User: A glutamate near the end of a target helix sits at the center of this site, hydrogen-bonded to a nanobody's CDR2 backbone. The target is D-alanine--poly(phosphoribitol) ligase subunit 2 from Photorhabdus.

Target: MELEQQVLSIVNKIARKNVELDDEILKKNLIDSITTVDLILALQEEFDCHISATDAESILETPKSIINYLNSLK

Starting nanobody: QVQLQESGGGLVQAGGSLRLSCTTSGFTGSNFPGSWFRQAPGEEREFVGRIGRFGLSKRYADSVKGRFTISRDNAKNTFYLQMNSLKTEDTAVYYCAAFNRLEREYYWGQGTQVTVSS

Folding the sequences together gives this model.
Amino acid sequence: MELEQQVLSIVNKIARKNVELDDEILKKNLIDSITTVDLILALQEEFDCHISATDAESILETPKSIINYLNSLK
Amino acid sequence: QVQLQESGGGLVQAGGSLRLSCTTSGFTGSNFPGSWFRQAPGEEREFVGRIGRFGLSKRYADSVKGRFTISRDNAKNTFYLQMNSLKTEDTAVYYCAAFNRLEREYYWGQGTQVTVSS
């Protein structure tokens, strides 16, 4: 499974809705503050990565921004 | 109390296959990343592979890439190590582990012996 499909799968599961690659997860309130913490933990536990609080807003802007961040760690 | 239990170890001929299972209990909330390690006599414990919380991301040591596959069934609180094309150098005690992200420490199973004969 490619990274894009992996990230979308996690985001859709945590948000409990169909989120598309360019959907603005935070600005469009597709997830709330509690769910945002769950998403951060889920991504860290899946991909063995770190998402700091200061970077979280930019990283979680869209599923695409999450993918770009994960690729930058390669 | 967090507990991990390996099963499926045994004696197998080189070129053969074996499947290990790790059943977990005592975790509050969701599942966690799973890992496999192994230790041969007189050696340090070495990393074999890791599977993410959702089973989507997998990572392997170079020595087992292409031969070993990790999978999980979160409904059963179990993750697996499928070992194919086994070599005598794969002989070791295999440990499953779960990573406690808050304490940055592993919880360990008791280990299961895998012996690969030539």
């Amino acid at each position: 499974m490619e990274l894009e499909q992996q990230v979308l799968s996690i985001v859709n599961k945590i948000a409990r809705k169909n989120v598309e690659l360019d959907d603005e997860i935070l600005k469009k309130n597709l997830i709330d503050s509690i769910t945002t913490v769950d998403l951060i933990l889920a991504l860290q536990e899946e991909f063995d990565c770190h998402i700091s609080a200061t970077d979280a807003e930019s990283i979680l802007e869209t599923p695409k921004s999450i993918i770009n961040y994960l690729n930058s760690l390669k | 109390q967090v507990q991990l239990q390996e099963s499926g170890g045994g004696l197998v001929q080189a070129g053969g296959s074996l499947r290990l299972s790790c059943t977990t209990s005592g975790f509050t909330g969701s599942n966690f990343p799973g890992s496999w390690f192994r230790q041969a006599p007189g050696e340090e414990r070495e990393f074999v592979g890791r599977i993410g919380r959702f089973g989507l991301s997998k990572r392997y040591a170079d020595s087992v890439k292409g031969r070993f596959t990790i999978s999980r069934d979160n409904a059963k609180n179990t993750f697996y190590l499928q070992m194919n094309s086994l070599k005598t150098e794969d002989t070791a005690v295999y440990y499953c582990a779960a990573f406690n992200r808050l304490e940055r420490e592993y919880y360990w199973g008791q280990g299961t012996q895998v012996t690969v004969s030539s």

How do they meet?

Reply: All structures and outcomes here are computed, and none is an experimental measurement. Numbering runs sequentially along each chain, without an antibody scheme. That glutamate is target Glu46. Around it, binder Phe54 and Leu56 rest against target Ile10, while binder Arg53 and Arg59 form salt bridges with target Glu45 and Asp48, respectively. From CDR3, Arg101 reaches target Leu41.

User: Each step mutates the parent sequence, meaning the best binder so far. Consider proline 33 to valine, arginine 50 to lysine and phenylalanine 54 to leucine. Do they raise, lower or preserve binding?

Reply: They lower predicted binding sharply, leaving no reliable pose. In the parent, Pro33 touches target Glu45, Arg50 hydrogen-bonds to the target backbone, and Phe54 covers target Ile10, Lys13, Ala42 and Glu46. Disturbing any of these could be responsible.

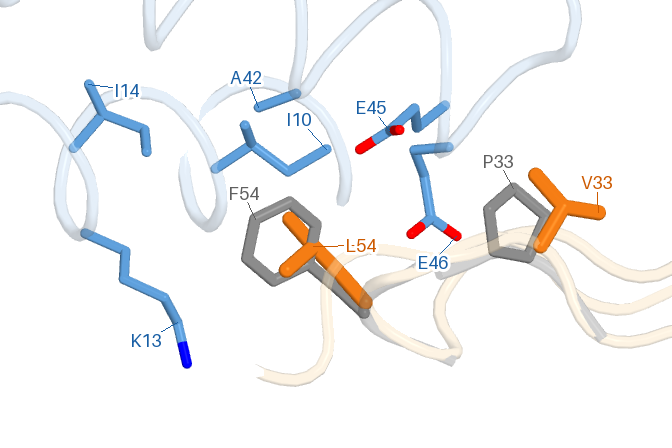
Phenylalanine 54 to leucine and proline 33 to valine on the parent's pose, with old side chains gray, new ones orange, and target residues including Ile10 and Glu45 blue. The close-ups each come from a single predicted structure, whose polar contacts are dashed; a bond that most other predictions lack is treated as absent in the text.

User: True or false: with leucine 56 to asparagine, the nanobody binds less well than the parent sequence.

Reply: True, it is predicted to bind far less well. Leu56 lies against target Met1, Gln6, Ile10 and Glu46. A polar amide probably replaces that greasy contact poorly, though the variant cannot be placed with confidence.

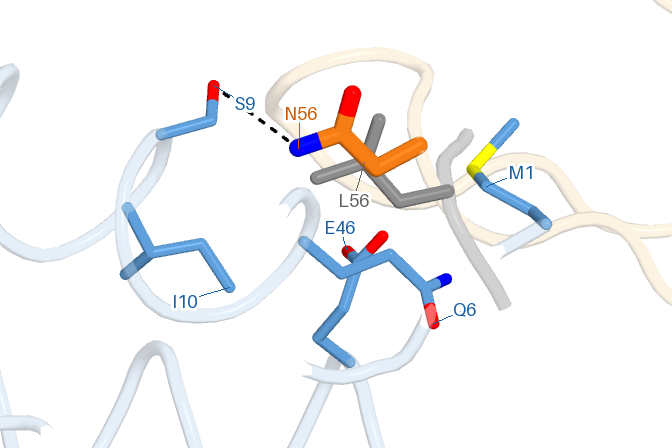
Leucine 56 to asparagine, near target Met1, Gln6, Ile10 and Glu46.

User: Does glycine 55 to alanine weaken the binder's hold?

Reply: Yes, the modelled hold is much weaker, with no dependable pose. Gly55 only grazes target Glu46, but its neighbors bond to that residue through their backbone. Glycine may permit a turn that alanine strains.

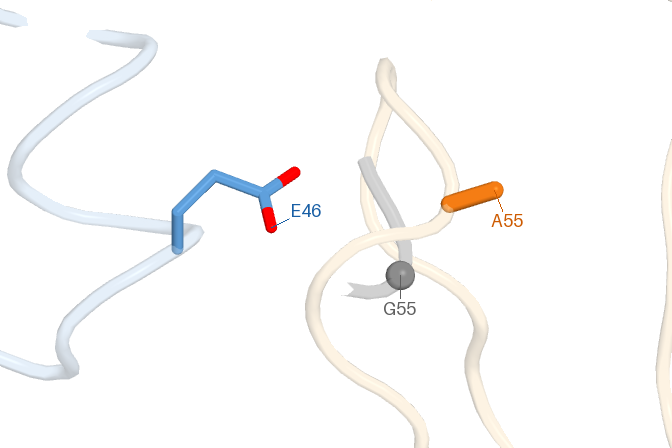
Glycine 55 to alanine, beside target Glu46.

User: Consider proline 33 to serine. Does binding rise, fall or hold?

Reply: Predicted binding falls steeply. Pro33, in CDR1, leans on target Glu45, and the variant has no clear docking position. Losing the ring's contact or its rigidity may matter in this parent.

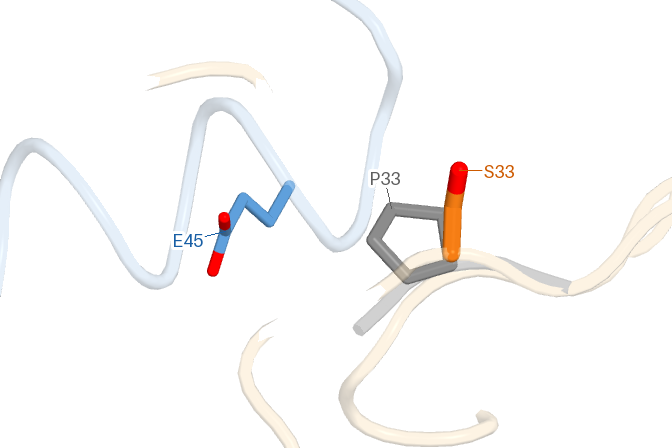
Proline 33 to serine on the parent's pose, beside target Glu45.

User: True or false: glycine 52 to tyrosine leaves a poorer binder.

Reply: True, a much poorer one by prediction. Gly52 barely reaches target Glu45 and Glu46. Tyrosine packs against Glu45 and new salt bridges appear elsewhere, but binder Pro33 and Arg50 lose contacts. The bulky ring plausibly forces a less favorable fit.

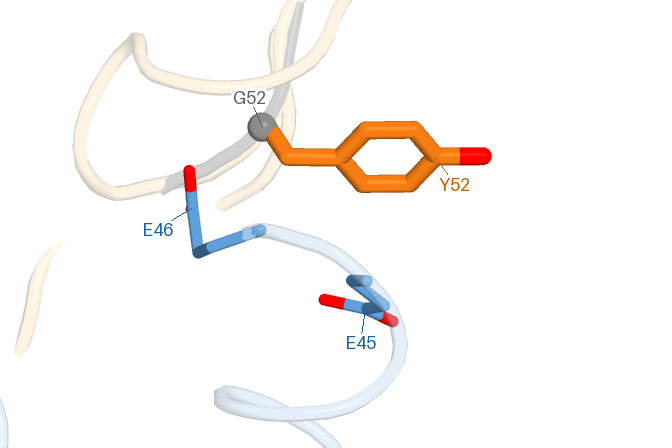
Glycine 52 to tyrosine near target Glu45 and Glu46, with the parent laid onto the new pose.

User: Does arginine 101 to tyrosine reduce the hold on the target?

Reply: Yes, the expected hold is greatly reduced. Arg101 touches target Leu41 and Gln44 and hydrogen-bonds to the backbone of target Cys49. Tyrosine keeps only Leu41, and CDR2 loses bonds to the target's Glu45 backbone. Arginine's reach and charge seem useful on this acidic surface.

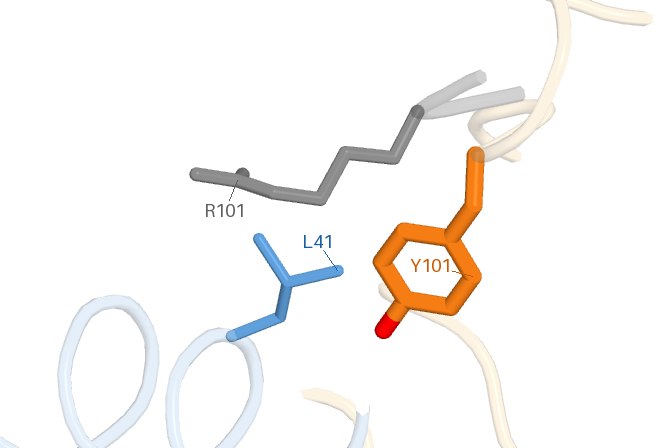
Arginine 101 to tyrosine near target Leu41, with the parent laid onto the new pose.

User: Consider serine 57 to asparagine. What happens to binding?

Reply: It drops heavily in the prediction. Ser57 nestles against target Glu46 and Phe47, bonding to Glu46 through its backbone. A larger side chain may not fit this version of the loop, but no trustworthy pose shows why.

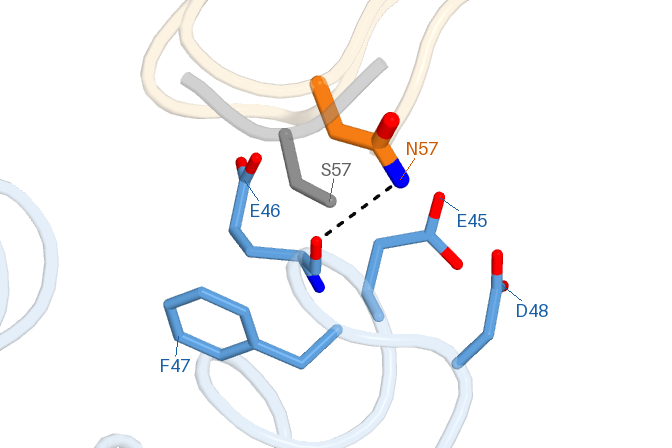
Serine 57 to asparagine, near target Glu45, Glu46, Phe47 and Asp48.

User: True or false: asparagine 31 to lysine, phenylalanine 54 to lysine and leucine 56 to phenylalanine together impair binding.

Reply: True, computed binding is far worse, without a convincing pose. Asn31 hardly meets target Glu45, whereas Phe54 and Leu56 both cover target Ile10. Disrupting that pair is a likely cause, though no mutation is isolated.

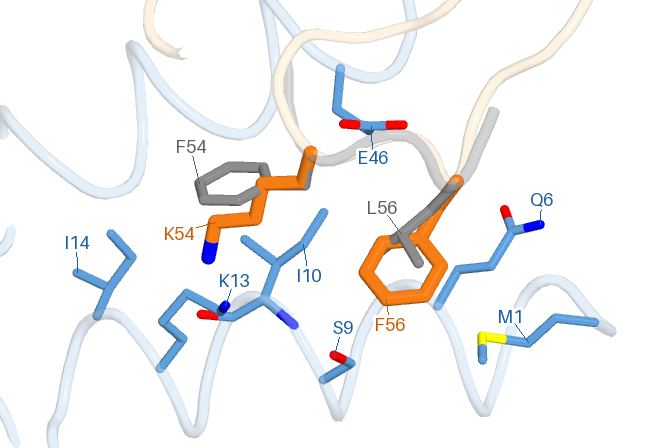
Leucine 56 to phenylalanine and phenylalanine 54 to lysine on the parent's pose, near target Gln6, Ile10, Lys13 and Glu46.

User: Does glycine 52 to serine loosen the hold?

Reply: No, the predicted hold becomes firmer, and Ser52 enters the parent sequence. Where glycine offers almost nothing, serine packs against target Glu45 and hydrogen-bonds to Glu46, apparently small enough to fit while supplying a donor. Binder Arg53 gains a salt bridge to target Asp38, Phe54 reaches target Ile14, and Leu56 reaches target Phe47, while binder Pro33 and Arg50 give up some contacts.

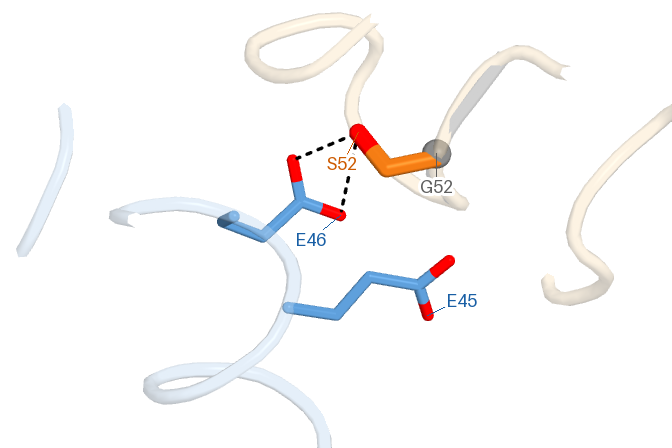
Glycine 52 to serine near target Glu45 and Glu46, with the earlier binder laid onto the new pose.

User: Consider arginine 53 to methionine, phenylalanine 54 to arginine and arginine 101 to histidine. Is binding raised, lowered or preserved?

Reply: Modelled binding is lowered drastically, and the pose is uncertain. In this parent both arginines pair with target Asp38, and Arg101 also with target Glu45. The step removes those charged partners and puts a charge where Phe54 meets target Ile10 and Ile14. Either change could hurt.

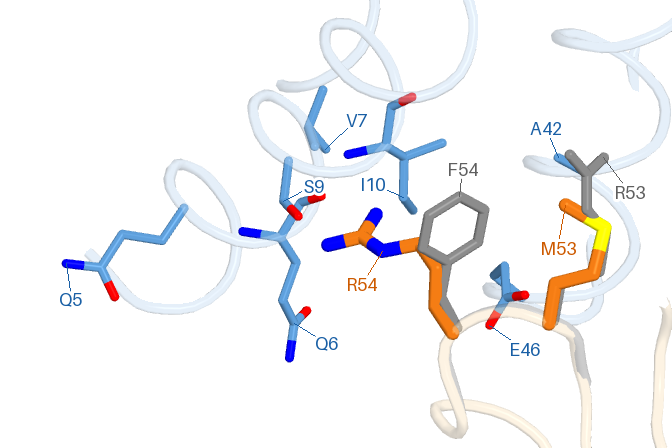
Phenylalanine 54 to arginine and arginine 53 to methionine on the parent's pose, near target Ile10, Ala42 and Glu46.

User: True or false: with proline 33 to leucine, arginine 50 to lysine and leucine 56 to asparagine, binding falls short of the parent's.

Reply: True, it is predicted to fall far short. Leu33 gains contact with target Glu45, but Lys50 loses arginine's salt bridge to it. Asn56 adds hydrogen bonds to target Gln6 and Glu46. These may not repay the lost bridge and leucine's nonpolar surface, since polar groups must shed water to bond.

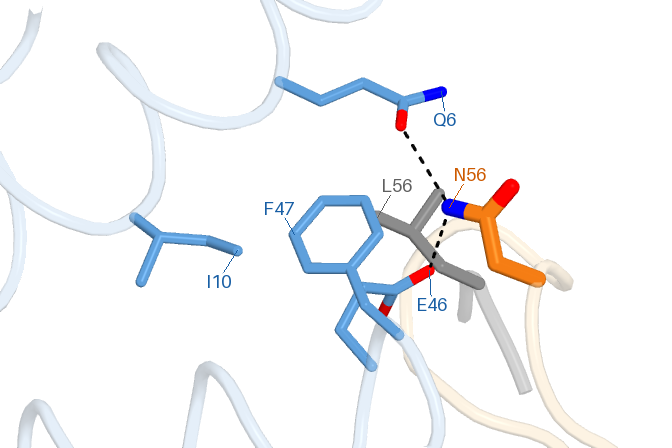
Leucine 56 to asparagine, near target Gln6, Ile10, Glu46 and Phe47.

User: Do proline 33 to serine, serine 57 to asparagine and phenylalanine 99 to tyrosine reduce the hold?

Reply: No, the computed hold strengthens, and all three are carried forward. Asn57 trades serine's hydrogen bond with target Asp48 for one to the Glu45 backbone. Ser33 barely meets the target, and Tyr99 has no lasting contact. Elsewhere, binder Leu102 gains target Val37 and Asp38, and Arg53 gains target Ile14. Ser33 and Asn57 each do badly alone in the starting sequence, so context evidently matters, whether it comes from Ser52, Tyr99 or their own pairing.

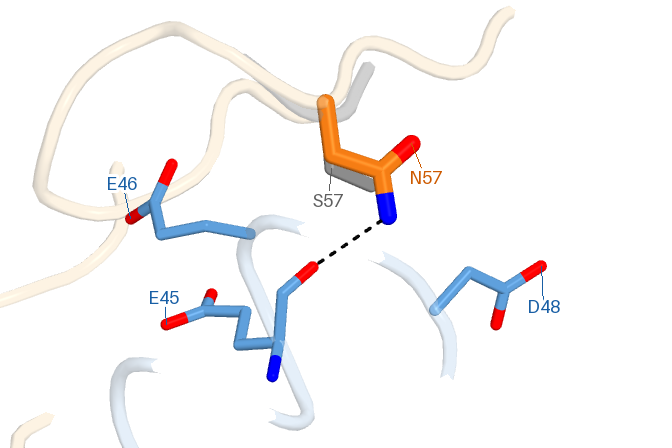
Serine 57 to asparagine, near target Glu45, Glu46 and Asp48.

User: Consider serine 52 to tyrosine. Does binding improve, decline or stay level?

Reply: Predicted binding declines sharply. Tyrosine still touches target Glu45 but loses the hydrogen bond to Glu46, and the contacts of binder Arg53 with target Ile14 and Leu102 with target Val37 disappear. Tyrosine trails both glycine and serine here, suggesting limited room.

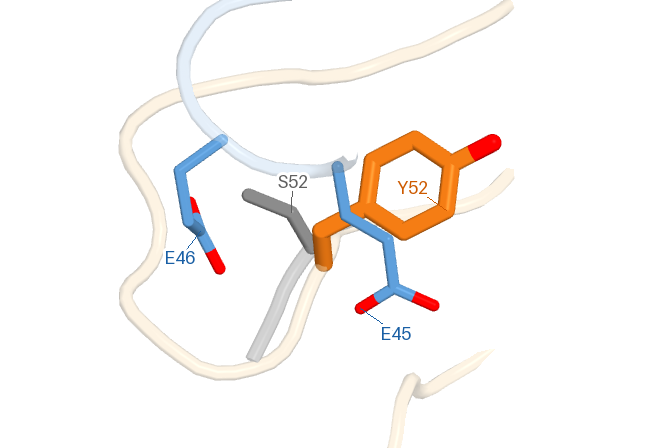
Serine 52 to tyrosine, beside target Glu45 and Glu46.

User: True or false: serine 52 to arginine, glycine 55 to threonine and asparagine 57 to histidine weaken binding.

Reply: True, severely so in the prediction, with no credible pose. Ser52 and Asn57 hydrogen-bond to target Glu46 and Glu45, and Gly55 lies in the turn between them. Enlarging all three probably crowds the loop.

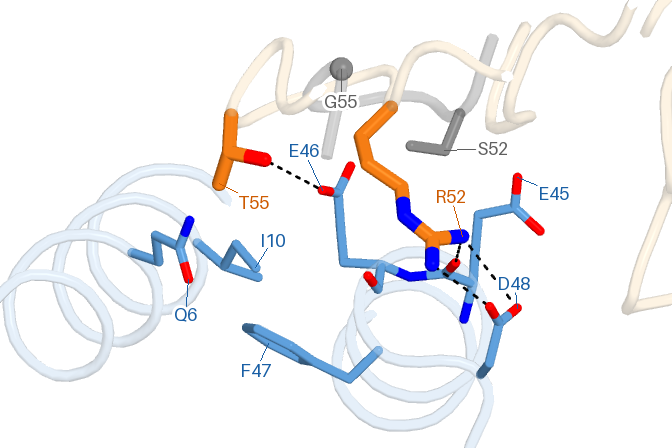
Serine 52 to arginine and glycine 55 to threonine, near target Ile10, Glu45 and Glu46.

User: Do serine 52 to lysine, arginine 53 to tyrosine and phenylalanine 54 to histidine loosen the grip?

Reply: Yes, the modelled grip is far looser, and placement is unreliable. The original side chains supply a hydrogen bond to target Glu46, a salt bridge to Asp38, and cover for Ile10 and Ile14. A lysine near the target's glutamates apparently cannot compensate for changing them all.

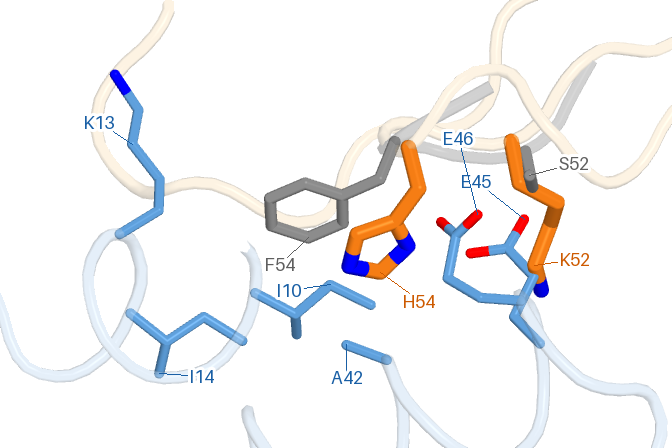
Phenylalanine 54 to histidine and serine 52 to lysine on the parent's pose, near target Ile10, Ile14, Glu45 and Glu46.

User: Consider leucine 102 to valine. Does it raise, lower or preserve binding?

Reply: It lowers expected binding. Leu102, in CDR3, spans target Val37, Asp38 and Leu41, whereas valine only brushes Leu41. It is still hydrophobic but seems too short to reach the helix.

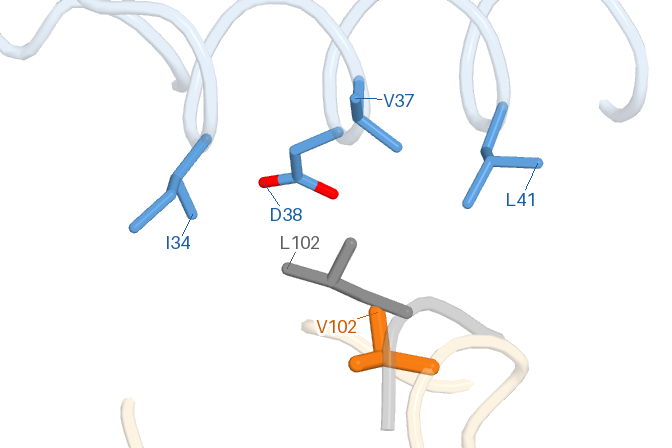
Leucine 102 to valine, near target Ile34, Val37, Asp38 and Leu41.

User: True or false: with serine 30 to aspartate, the nanobody binds less well.

Reply: False, it is predicted to bind about as well. Ser30 has no stable target contact, and aspartate merely skims target Lys13, probably too loosely for the opposite charges to help. The parent sequence keeps serine.

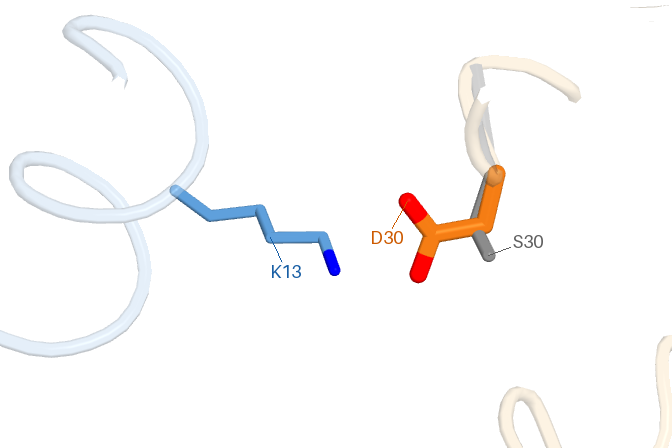
Serine 30 to aspartate, near target Lys13.

User: Do glutamate 105 to valine and tyrosine 106 to glutamate reduce the hold?

Reply: No, the predicted hold is firmer, and both join the parent sequence. Neither CDR3 position touches the target consistently before or after, so the contacts do not explain the gain, and neither mutation can be credited alone.

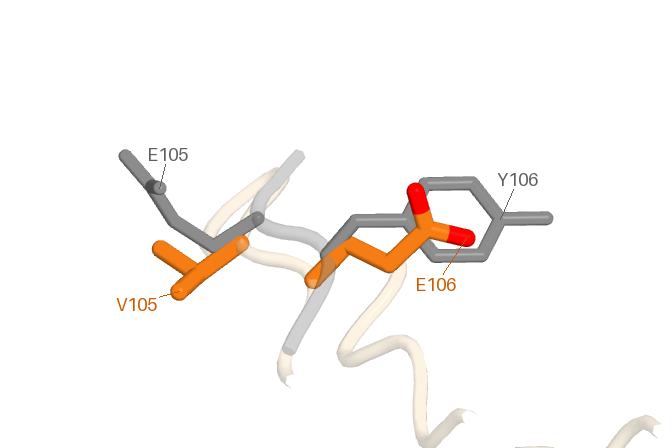
Glutamate 105 to valine and tyrosine 106 to glutamate, with no target residue close enough to draw.

User: Consider leucine 102 to phenylalanine. Does binding rise, fall or hold?

Reply: Computed binding falls. The ring keeps target Val37 and Leu41 and exchanges Asp38 for Ile34, while neighboring binder Arg101 loses its packing and salt bridge with target Glu45. The extra bulk may displace that arginine, leaving leucine a better fit than either valine or phenylalanine.

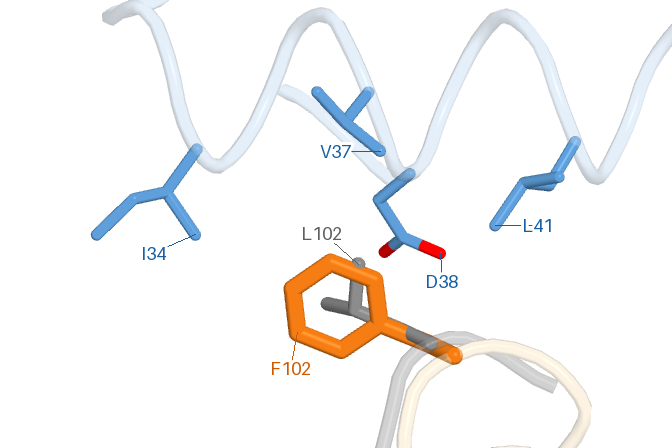
Leucine 102 to phenylalanine, near target Ile34, Val37, Asp38 and Leu41.

User: Which design comes out best overall?

Reply: The one combining glycine 52 to serine, proline 33 to serine, serine 57 to asparagine, phenylalanine 99 to tyrosine, glutamate 105 to valine and tyrosine 106 to glutamate. It is predicted to bind far better than the starting nanobody, with a confidently modelled interface.

Final sequence: QVQLQESGGGLVQAGGSLRLSCTTSGFTGSNFSGSWFRQAPGEEREFVGRISRFGLNKRYADSVKGRFTISRDNAKNTFYLQMNSLKTEDTAVYYCAAYNRLERVEYWGQGTQVTVSS

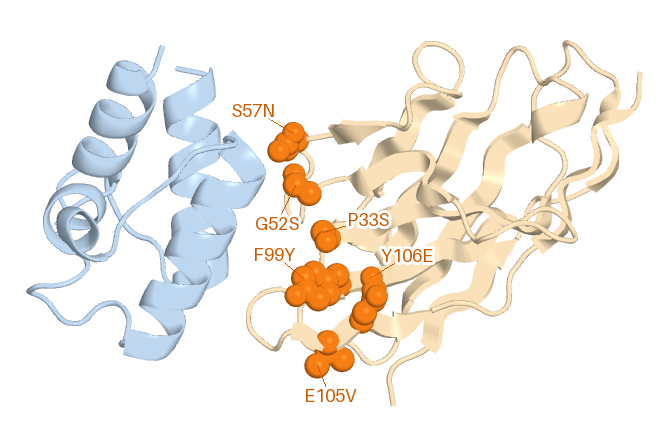
The whole final complex, with the target pale blue, the binder pale orange, and side chains that differ from the start as orange spheres.

User: What does this target want from a binder?

Reply: The predictions favor a CDR2 loop whose backbone, from Arg53 through Leu56, hydrogen-bonds to target Glu46. That arrangement appears to suit a small donor at binder position 52, with serine the best tried, and glycine at 55. Asn57 bonds to the target's Glu45 backbone, but is favored only alongside other mutations.

Around this center, they favor hydrophobic side chains: binder Phe54 against target Ile10 and Ile14, Leu56 against target Gln6 and Phe47, and a medium-sized Leu102 against target Val37 and Leu41. Binder Arg53 and Arg101 supply long, positive partners for target Asp38 and Glu45. The case for Arg53 and Phe54 is less direct, because neither is mutated alone.

The changes to avoid are bulk at binder positions 52 and 55, polar replacements for the hydrophobic pair at 54 and 56, loss of the interface arginines, and a shorter or bulkier residue at 102. Added contacts alone do not ensure better predicted binding, and a mutation disfavored in one parent can still belong to a better combination.